# Reading a nanobody interface with an archaeal AsnC/Lrp protein

The target is an archaeal protein containing the ligand binding domain of an AsnC/Lrp transcription regulator: MRRLELMELSGSVKAVLHLFVESGKLEDVCERLAKLPQTLDVYEVTGEYDIIAIIAVSSVEELRKFTSKVLPSVEGVKSSVTSVILHTHKRNGVETWE

The starting binder is a 120-residue nanobody: QVQLQESGGGLVQAGGSLRLSCAASGSTFNIVWMGWYRQAPGKEREQVAGIFINGRTYYADSVKGRFTISRDNDTVYLQMNSLKPEDTAVYYCAALVNDYSRRGDLHFYWGQGTQVTVSS

The predicted pose of the binder on its target:
Amino acid sequence: MRRLELMELSGSVKAVLHLFVESGKLEDVCERLAKLPQTLDVYEVTGEYDIIAIIAVSSVEELRKFTSKVLPSVEGVKSSVTSVILHTHKRNGVETWE
Amino acid sequence: QVQLQESGGGLVQAGGSLRLSCAASGSTFNIVWMGWYRQAPGKEREQVAGIFINGRTYYADSVKGRFTISRDNDTVYLQMNSLKPEDTAVYYCAALVNDYSRRGDLHFYWGQGTQVTVSS
């Protein structure tokens, strides 16, 4: 894991977005999410959700703004469930110190 | 589902101290973060301090070293020392709740606010 990436995310608030999207909107939503500066990862998935994304913001206030302003601006999202990441035990195959 | 009740606000002279309390009730098992915001007249509401369920804290630069947040079960406290007139505001307790029983949202709940006035 790159030292700069770890330092830039130190003290950040990370979250997992679980998204359901409107029929025919999957590619468009994924492309929109991938262009957001807060997005670290975007995955098309099988199972109960259509998309899983990892986001990082600098504070809980920024998380509040993201969920109230940024995420609703993404056309084609039917609903979302957001899980706050309290601690990261391992990332990209490397154990972490969060 | 979550109700927040603040207490401890009031009038204090510059340099003084106050301790705010916020008790959470209701469906509190999904609270992952609690914290304090403040709003002075004519200004936007700003985050002051917060604490995650795992103990990690945040402080705004303007209050670091003077304010301390702590938690005891479902109650959070904000110890405010060395108060300045610039700290005058309505202080709001907030809670961040994961509600997996409701599809789609991470919810913020707000208290009704408590006035803190710091006179010179």

The site spans a target helix bearing Val60, Glu61, Leu63 and Arg64, and a strand running through Ser80 to Val84 toward Leu86. The nanobody meets it with its three binding loops, CDR1 to CDR3, and part of its framework.

All structures and binding outcomes here are computed rather than measured. Numbering is sequential along each chain and follows no antibody scheme. Each design makes substitutions in the parent, the best binder so far.

## 1. Position 33

What's the verdict on tryptophan 33 to tyrosine?

Prediction: Unfavourable, with weaker binding expected.

In the parent, Trp33 of CDR1 rests against target Val60. Tyrosine's smaller ring may cover that valine less well, but the variant has no reliable modelled pose in which to check.

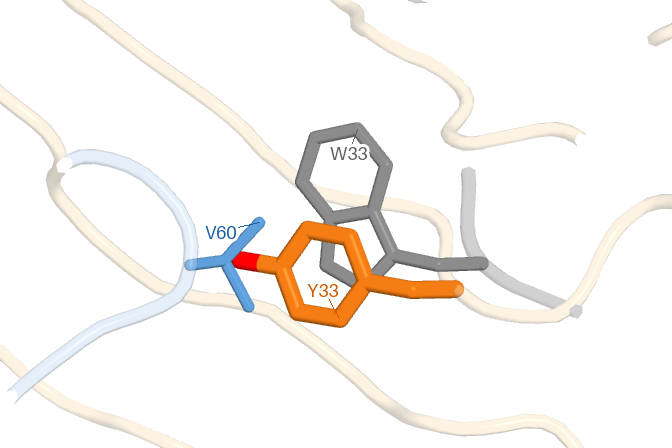
Tryptophan 33 to tyrosine beside target Val60, with the old side chain gray, the new one orange and the target's residues blue. These views use one predicted model apiece and draw its polar contacts as dashes; the text follows the consensus of the predictions, so the two can differ.

## 2. Positions 100 and 106

How does a design with tyrosine 100 to glutamine and leucine 106 to phenylalanine fare against the parent?

Prediction: It fares far worse.

In the parent's CDR3, Tyr100 lies against target Val81, while Leu106 nestles among target Leu63, Thr82 and Val84. The variant cannot be placed with confidence. Losing one ring may uncover the valine, and adding another may crowd the leucine's niche.

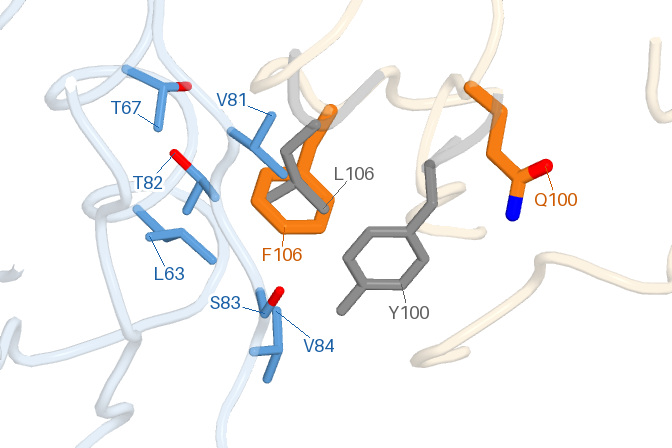
Tyrosine 100 to glutamine and leucine 106 to phenylalanine, with target Leu63, Val81, Thr82 and Val84.

## 3. Positions 106 and 108

What is the expected affinity change for leucine 106 to phenylalanine with phenylalanine 108 to serine?

Prediction: A large decrease.

The parent's Phe108 covers target Val60 and Arg64, extending the nonpolar patch beside binder Leu106. Serine is probably too small and polar to do the same. However, the pose is uncertain, and the bulkier residue at 106 may share the blame.

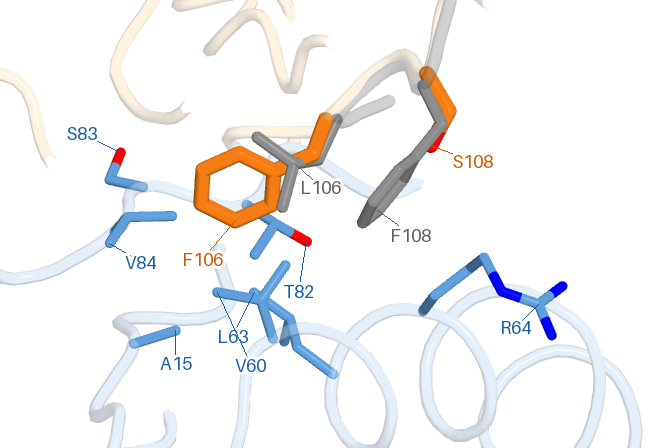
Leucine 106 to phenylalanine and phenylalanine 108 to serine, laid onto the parent's pose near target Val60, Leu63, Arg64 and Val84.

## 4. Position 108

What binding outcome is expected from phenylalanine 108 to glutamate?

Prediction: Likely impaired relative to the parent.

Glutamate could in principle pair with target Arg64, but no dependable pose emerges. This single substitution suggests that a ring lying across target Val60 and Arg64 is worth more than a complementary charge.

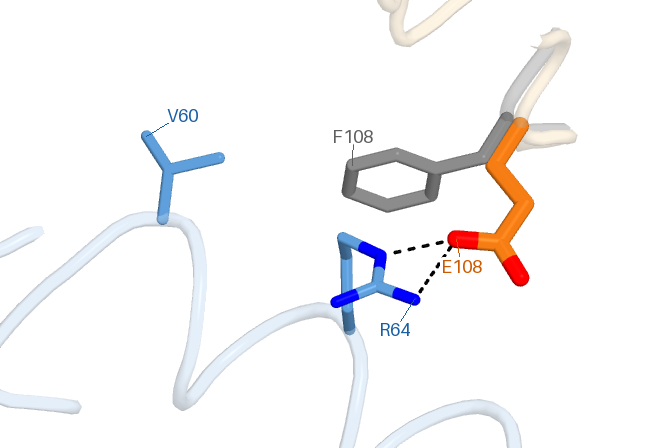
Phenylalanine 108 to glutamate beside target Val60 and Arg64.

## 5. Positions 58 and 104

If the binder carries tyrosine 58 to lysine and glycine 104 to isoleucine, does its binding get stronger?

Prediction: Yes, modelled binding gets much stronger.

Binder Gly104 only grazes target Ser80 and Val81, whereas isoleucine reaches a nonpolar patch at target Leu71 and Pro72. In CDR2, Tyr58 has no consistent contact, and lysine just brushes target Gly11 and Ser58.

Elsewhere, binder Arg103 gains a hydrogen bond to the target's Val77 backbone and contact with its Lys78. Binder Asn54 settles against target Leu86, while binder Arg56 loses its bond to target Ser12. The new hydrophobic contact plausibly helps, though neither substitution is tested alone. Both are carried forward.

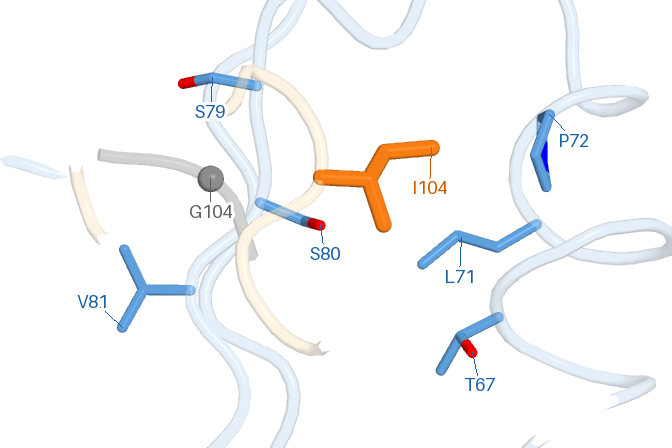
Glycine 104 to isoleucine, with target Leu71, Pro72, Ser80 and Val81.

## 6. Positions 105 and 108

What's the verdict on aspartate 105 to glutamate with phenylalanine 108 to leucine?

Prediction: Very unfavourable, with much weaker binding expected.

The parent's Asp105 pairs backbone to backbone with target Ser80. Glutamate loses that pairing, despite adding a hydrogen bond to target Thr82. Binder Leu108 touches target Glu61 instead of Val60 and Arg64.

Binder Arg45 gains a salt bridge to target Glu61, but binder Tyr37 loses its hydrogen bond there. The new polar contacts apparently fail to repay the losses.

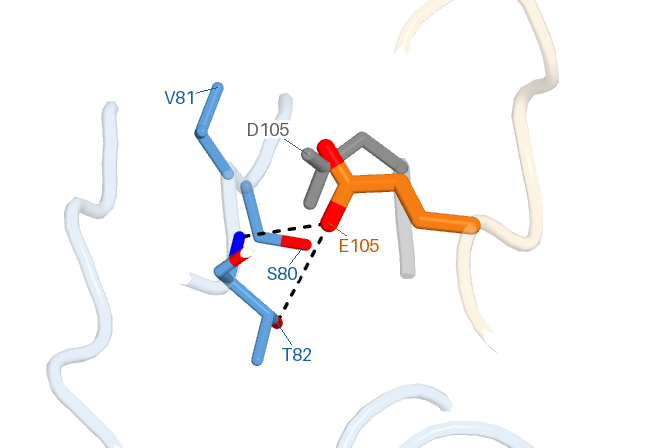
Aspartate 105 to glutamate beside target Ser80, Val81 and Thr82.

## 7. Positions 52 and 98

How does phenylalanine 52 to tyrosine with asparagine 98 to glutamine compare with the parent?

Prediction: It fares far worse.

Phe52 in CDR2 contacts target Val13, Val60 and Leu86, and tyrosine keeps only the last, perhaps because its hydroxyl suits these greasy surroundings poorly. Binder Gln98 preserves the hydrogen bond to the target's Thr82 backbone, though its extra length could shift the loop. Binder Tyr37 and Asn54 also lose hydrogen bonds to the target.

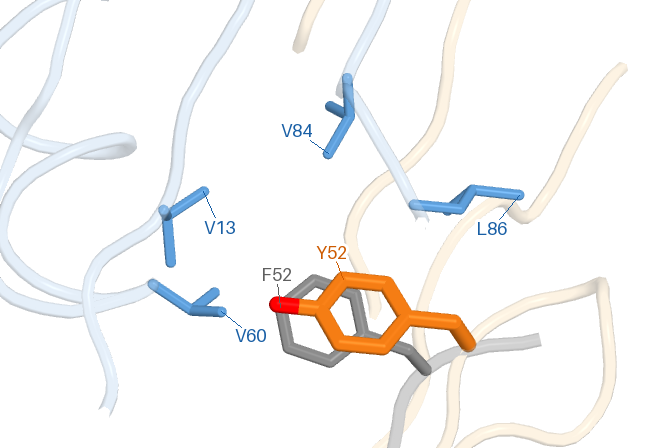
Phenylalanine 52 to tyrosine among target Val13, Val60, Val84 and Leu86.

## 8. Position 96

What affinity change is expected for leucine 96 to methionine?

Prediction: An increase.

At the base of CDR3, Leu96 scarcely reaches target Leu63 and Val84. Methionine sits against both and adds target Val60. Its longer, flexible side chain appears to fill space that branched leucine leaves open. This design becomes the parent.

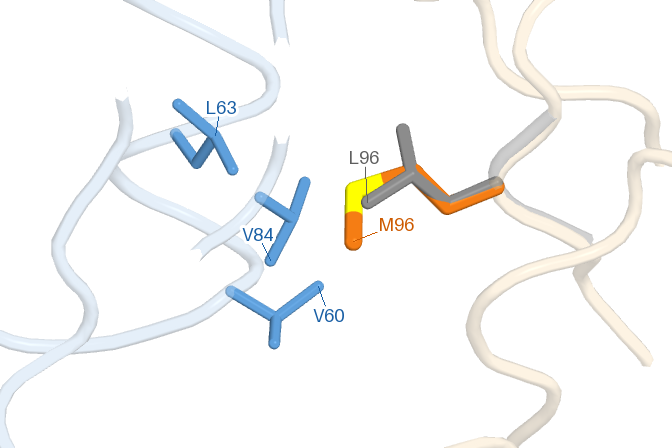
Leucine 96 to methionine among target Val60, Leu63 and Val84.

## 9. Positions 58 and 104

What outcome is expected from lysine 58 to isoleucine with isoleucine 104 to serine?

Prediction: Binding is likely to be greatly impaired.

In the current parent, Lys58 hydrogen bonds to the backbone of target Gly11 and Ser12. Isoleucine still touches that glycine, but its side chain cannot donate hydrogen bonds. Binder Ser104 gives up target Leu71 and Pro72 and only skims the strand. Either loss could account for the decline.

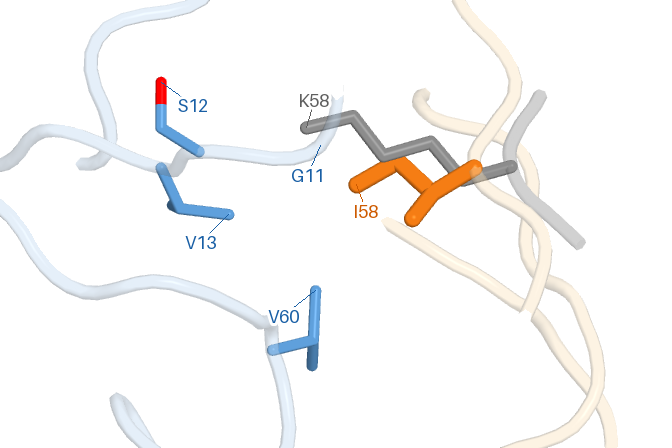
Lysine 58 to isoleucine near target Gly11, Ser12, Val13 and Val60.

## 10. Positions 105 and 106

Would aspartate 105 to glutamate with leucine 106 to isoleucine strengthen binding?

Prediction: No, it is expected to weaken sharply.

The parent's Asp105 follows the target strand from Ser80 to Thr82, and its Leu106 fits among target Leu63, Thr67, Thr82 and Val84. The substitutions preserve charge and hydrophobicity, which points to length or branching as the problem. Without a trustworthy pose, that remains an inference.

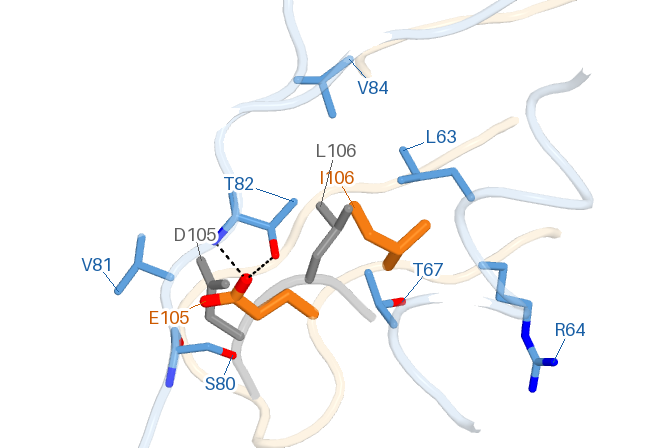
Aspartate 105 to glutamate and leucine 106 to isoleucine, with target Leu63, Thr67, Ser80 and Thr82.

## 11. Positions 96 and 108

In which direction does binding move with methionine 96 to leucine and phenylalanine 108 to tyrosine?

Prediction: Steeply downward, as computed binding deteriorates.

Restoring binder Leu96 keeps contact with target Leu63 but surrenders Val60 and Val84, consistent with the advantage of methionine in design 8. Binder Tyr108 retains the ring's contacts with target Val60 and Arg64, yet its hydroxyl may carry a cost. Framework residues Tyr37 and Gln47 each lose an interaction with target Glu61.

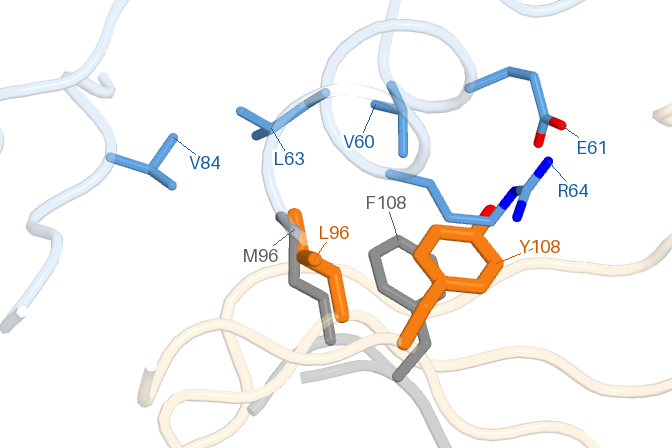
Methionine 96 to leucine and phenylalanine 108 to tyrosine, with target Val60, Leu63, Arg64 and Val84.

## 12. Positions 33 and 103

What's the verdict on tryptophan 33 to isoleucine with arginine 103 to tryptophan?

Prediction: Strongly unfavourable for modelled binding.

The parent's Arg103 hydrogen bonds to the target backbone at Val77 and Ser80 and lies along target Lys78 and Ser79. Tryptophan keeps the Ser80 bond and reaches target Pro72, but forfeits the Val77 bond. Binder Ile33 still meets target Val60, although binder Phe52 no longer does. Both lost hydrogen bonding and thinner coverage of that valine may contribute.

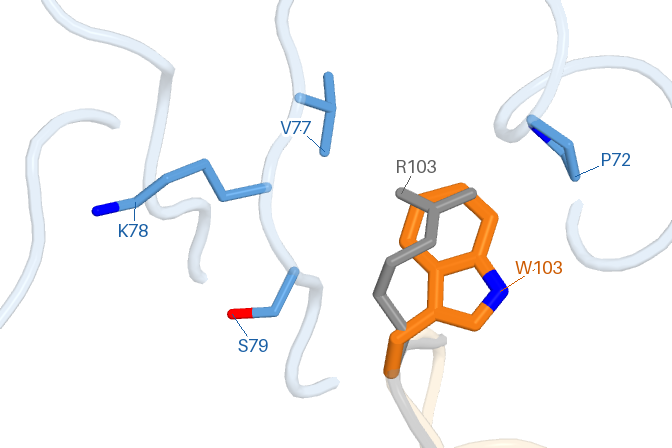
Arginine 103 to tryptophan beside target Pro72, Val77, Lys78 and Ser79.

## 13. Positions 103 and 106

How does the binder fare with arginine 103 to threonine and leucine 106 to aspartate?

Prediction: Far worse than the parent.

No convincing pose is found. Threonine probably lacks arginine's reach toward target Val77. Aspartate would bring a charge into the largely nonpolar niche by target Leu63 and Val84, where shedding its water should be costly.

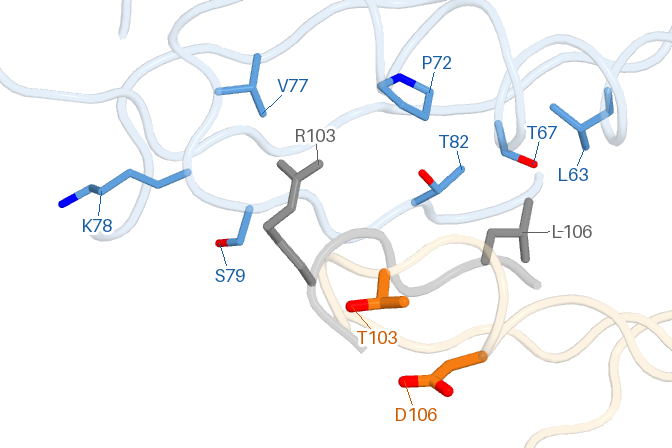
Arginine 103 to threonine and leucine 106 to aspartate, laid onto the parent's pose near target Leu63, Val77, Lys78 and Thr82.

## 14. Position 103

What is the expected affinity change for arginine 103 to phenylalanine?

Prediction: A large decrease.

Here binder position 103 changes alone. Phenylalanine offers bulk without arginine's flexibility or hydrogen bond donors. Its placement is uncertain, but the result, like those involving tryptophan and threonine, suggests that the target segment from Val77 to Ser80 favours a long, polar partner.

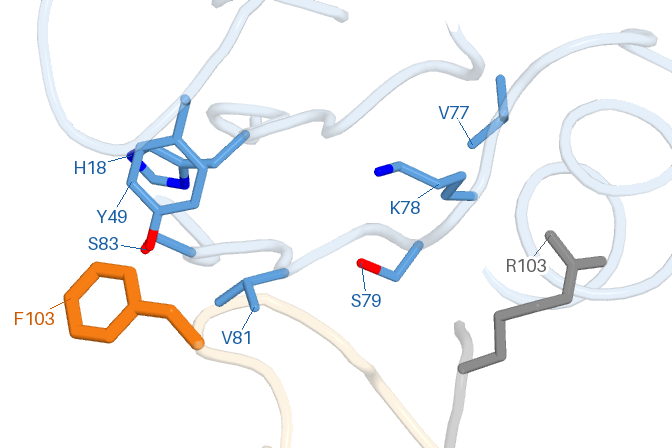
Arginine 103 to phenylalanine, laid onto the parent's pose near target Val77, Lys78 and Ser79.

## 15. Positions 58 and 104

What binding outcome is expected from lysine 58 to aspartate with isoleucine 104 to glycine?

Prediction: Likely impaired relative to the parent.

Binder Asp58 loses the bonds to target Gly11 and Ser12, and binder Gly104 cannot reach target Leu71 and Pro72. Neighbouring Arg103 also loses both its hydrogen bonds to the target. New bonds from binder Asp105 to target Ser80 and Thr82 may cushion the fall.

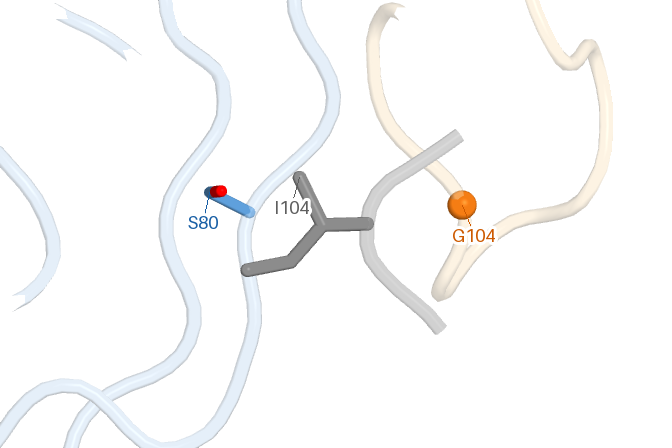
Isoleucine 104 to glycine near target Ser80, with the parent laid onto the new pose.

## 16. Position 98

Which way does binding move with asparagine 98 to leucine?

Prediction: Downward, by a large computed margin.

Binder Asn98 hydrogen bonds to the backbone of target Thr82. Leucine is similar in size and still touches that residue, but cannot make the bond. Binder Leu106 also loses contact with target Val84, suggesting that the asparagine helps position CDR3.

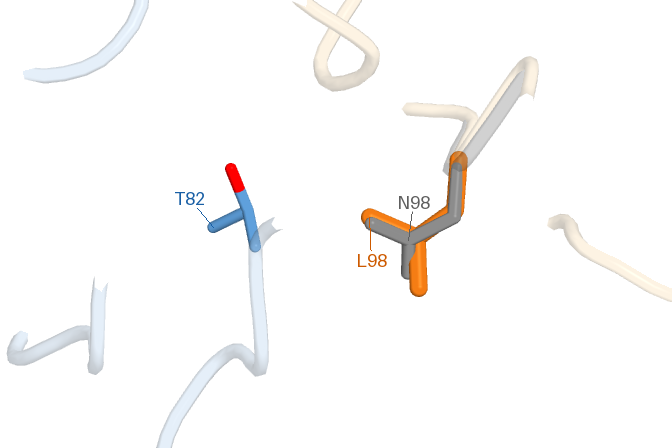
Asparagine 98 to leucine beside target Thr82.

## What this target wants

The best binder is design 8, which carries tyrosine 58 to lysine, leucine 96 to methionine and glycine 104 to isoleucine. It has a confidently modelled interface and is predicted to bind far better than the start.

Its sequence is: QVQLQESGGGLVQAGGSLRLSCAASGSTFNIVWMGWYRQAPGKEREQVAGIFINGRTKYADSVKGRFTISRDNDTVYLQMNSLKPEDTAVYYCAAMVNDYSRRIDLHFYWGQGTQVTVSS

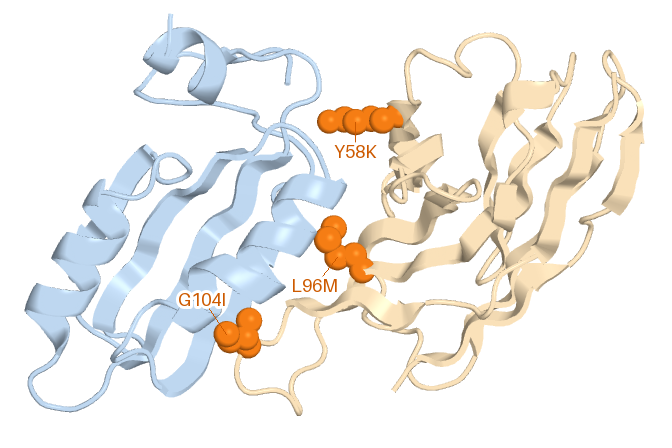
The whole final complex, with the target pale blue, the binder pale orange and the side chains that differ from the start as orange spheres.

The predictions favour a closely fitted hydrophobic centre. Binder Trp33, Phe52 and Phe108 gather around target Val60, while binder Met96 and Leu106 bridge target Leu63 and Val84. Binder Ile104 extends this surface to target Leu71 and Pro72, although its benefit is never separated from that of binder Lys58.

Around that centre, they favour hydrogen bonds to the target backbone: a long donor at binder 58 for Gly11 and Ser12, arginine at 103 for Val77, and short polar residues at 98 and 105 for Thr82. The CDR3 backbone pairs with target Ser80, and framework Tyr37 and Gln47 hold target Glu61.

The predictions argue against a smaller ring at binder 33, an acid at 108, and hydrophobic replacements at 98 or 103. Every design altering Leu106 also does far worse, though always alongside another substitution. Even conservative swaps deserve caution, because this site appears to select for side chain shape as well as chemistry.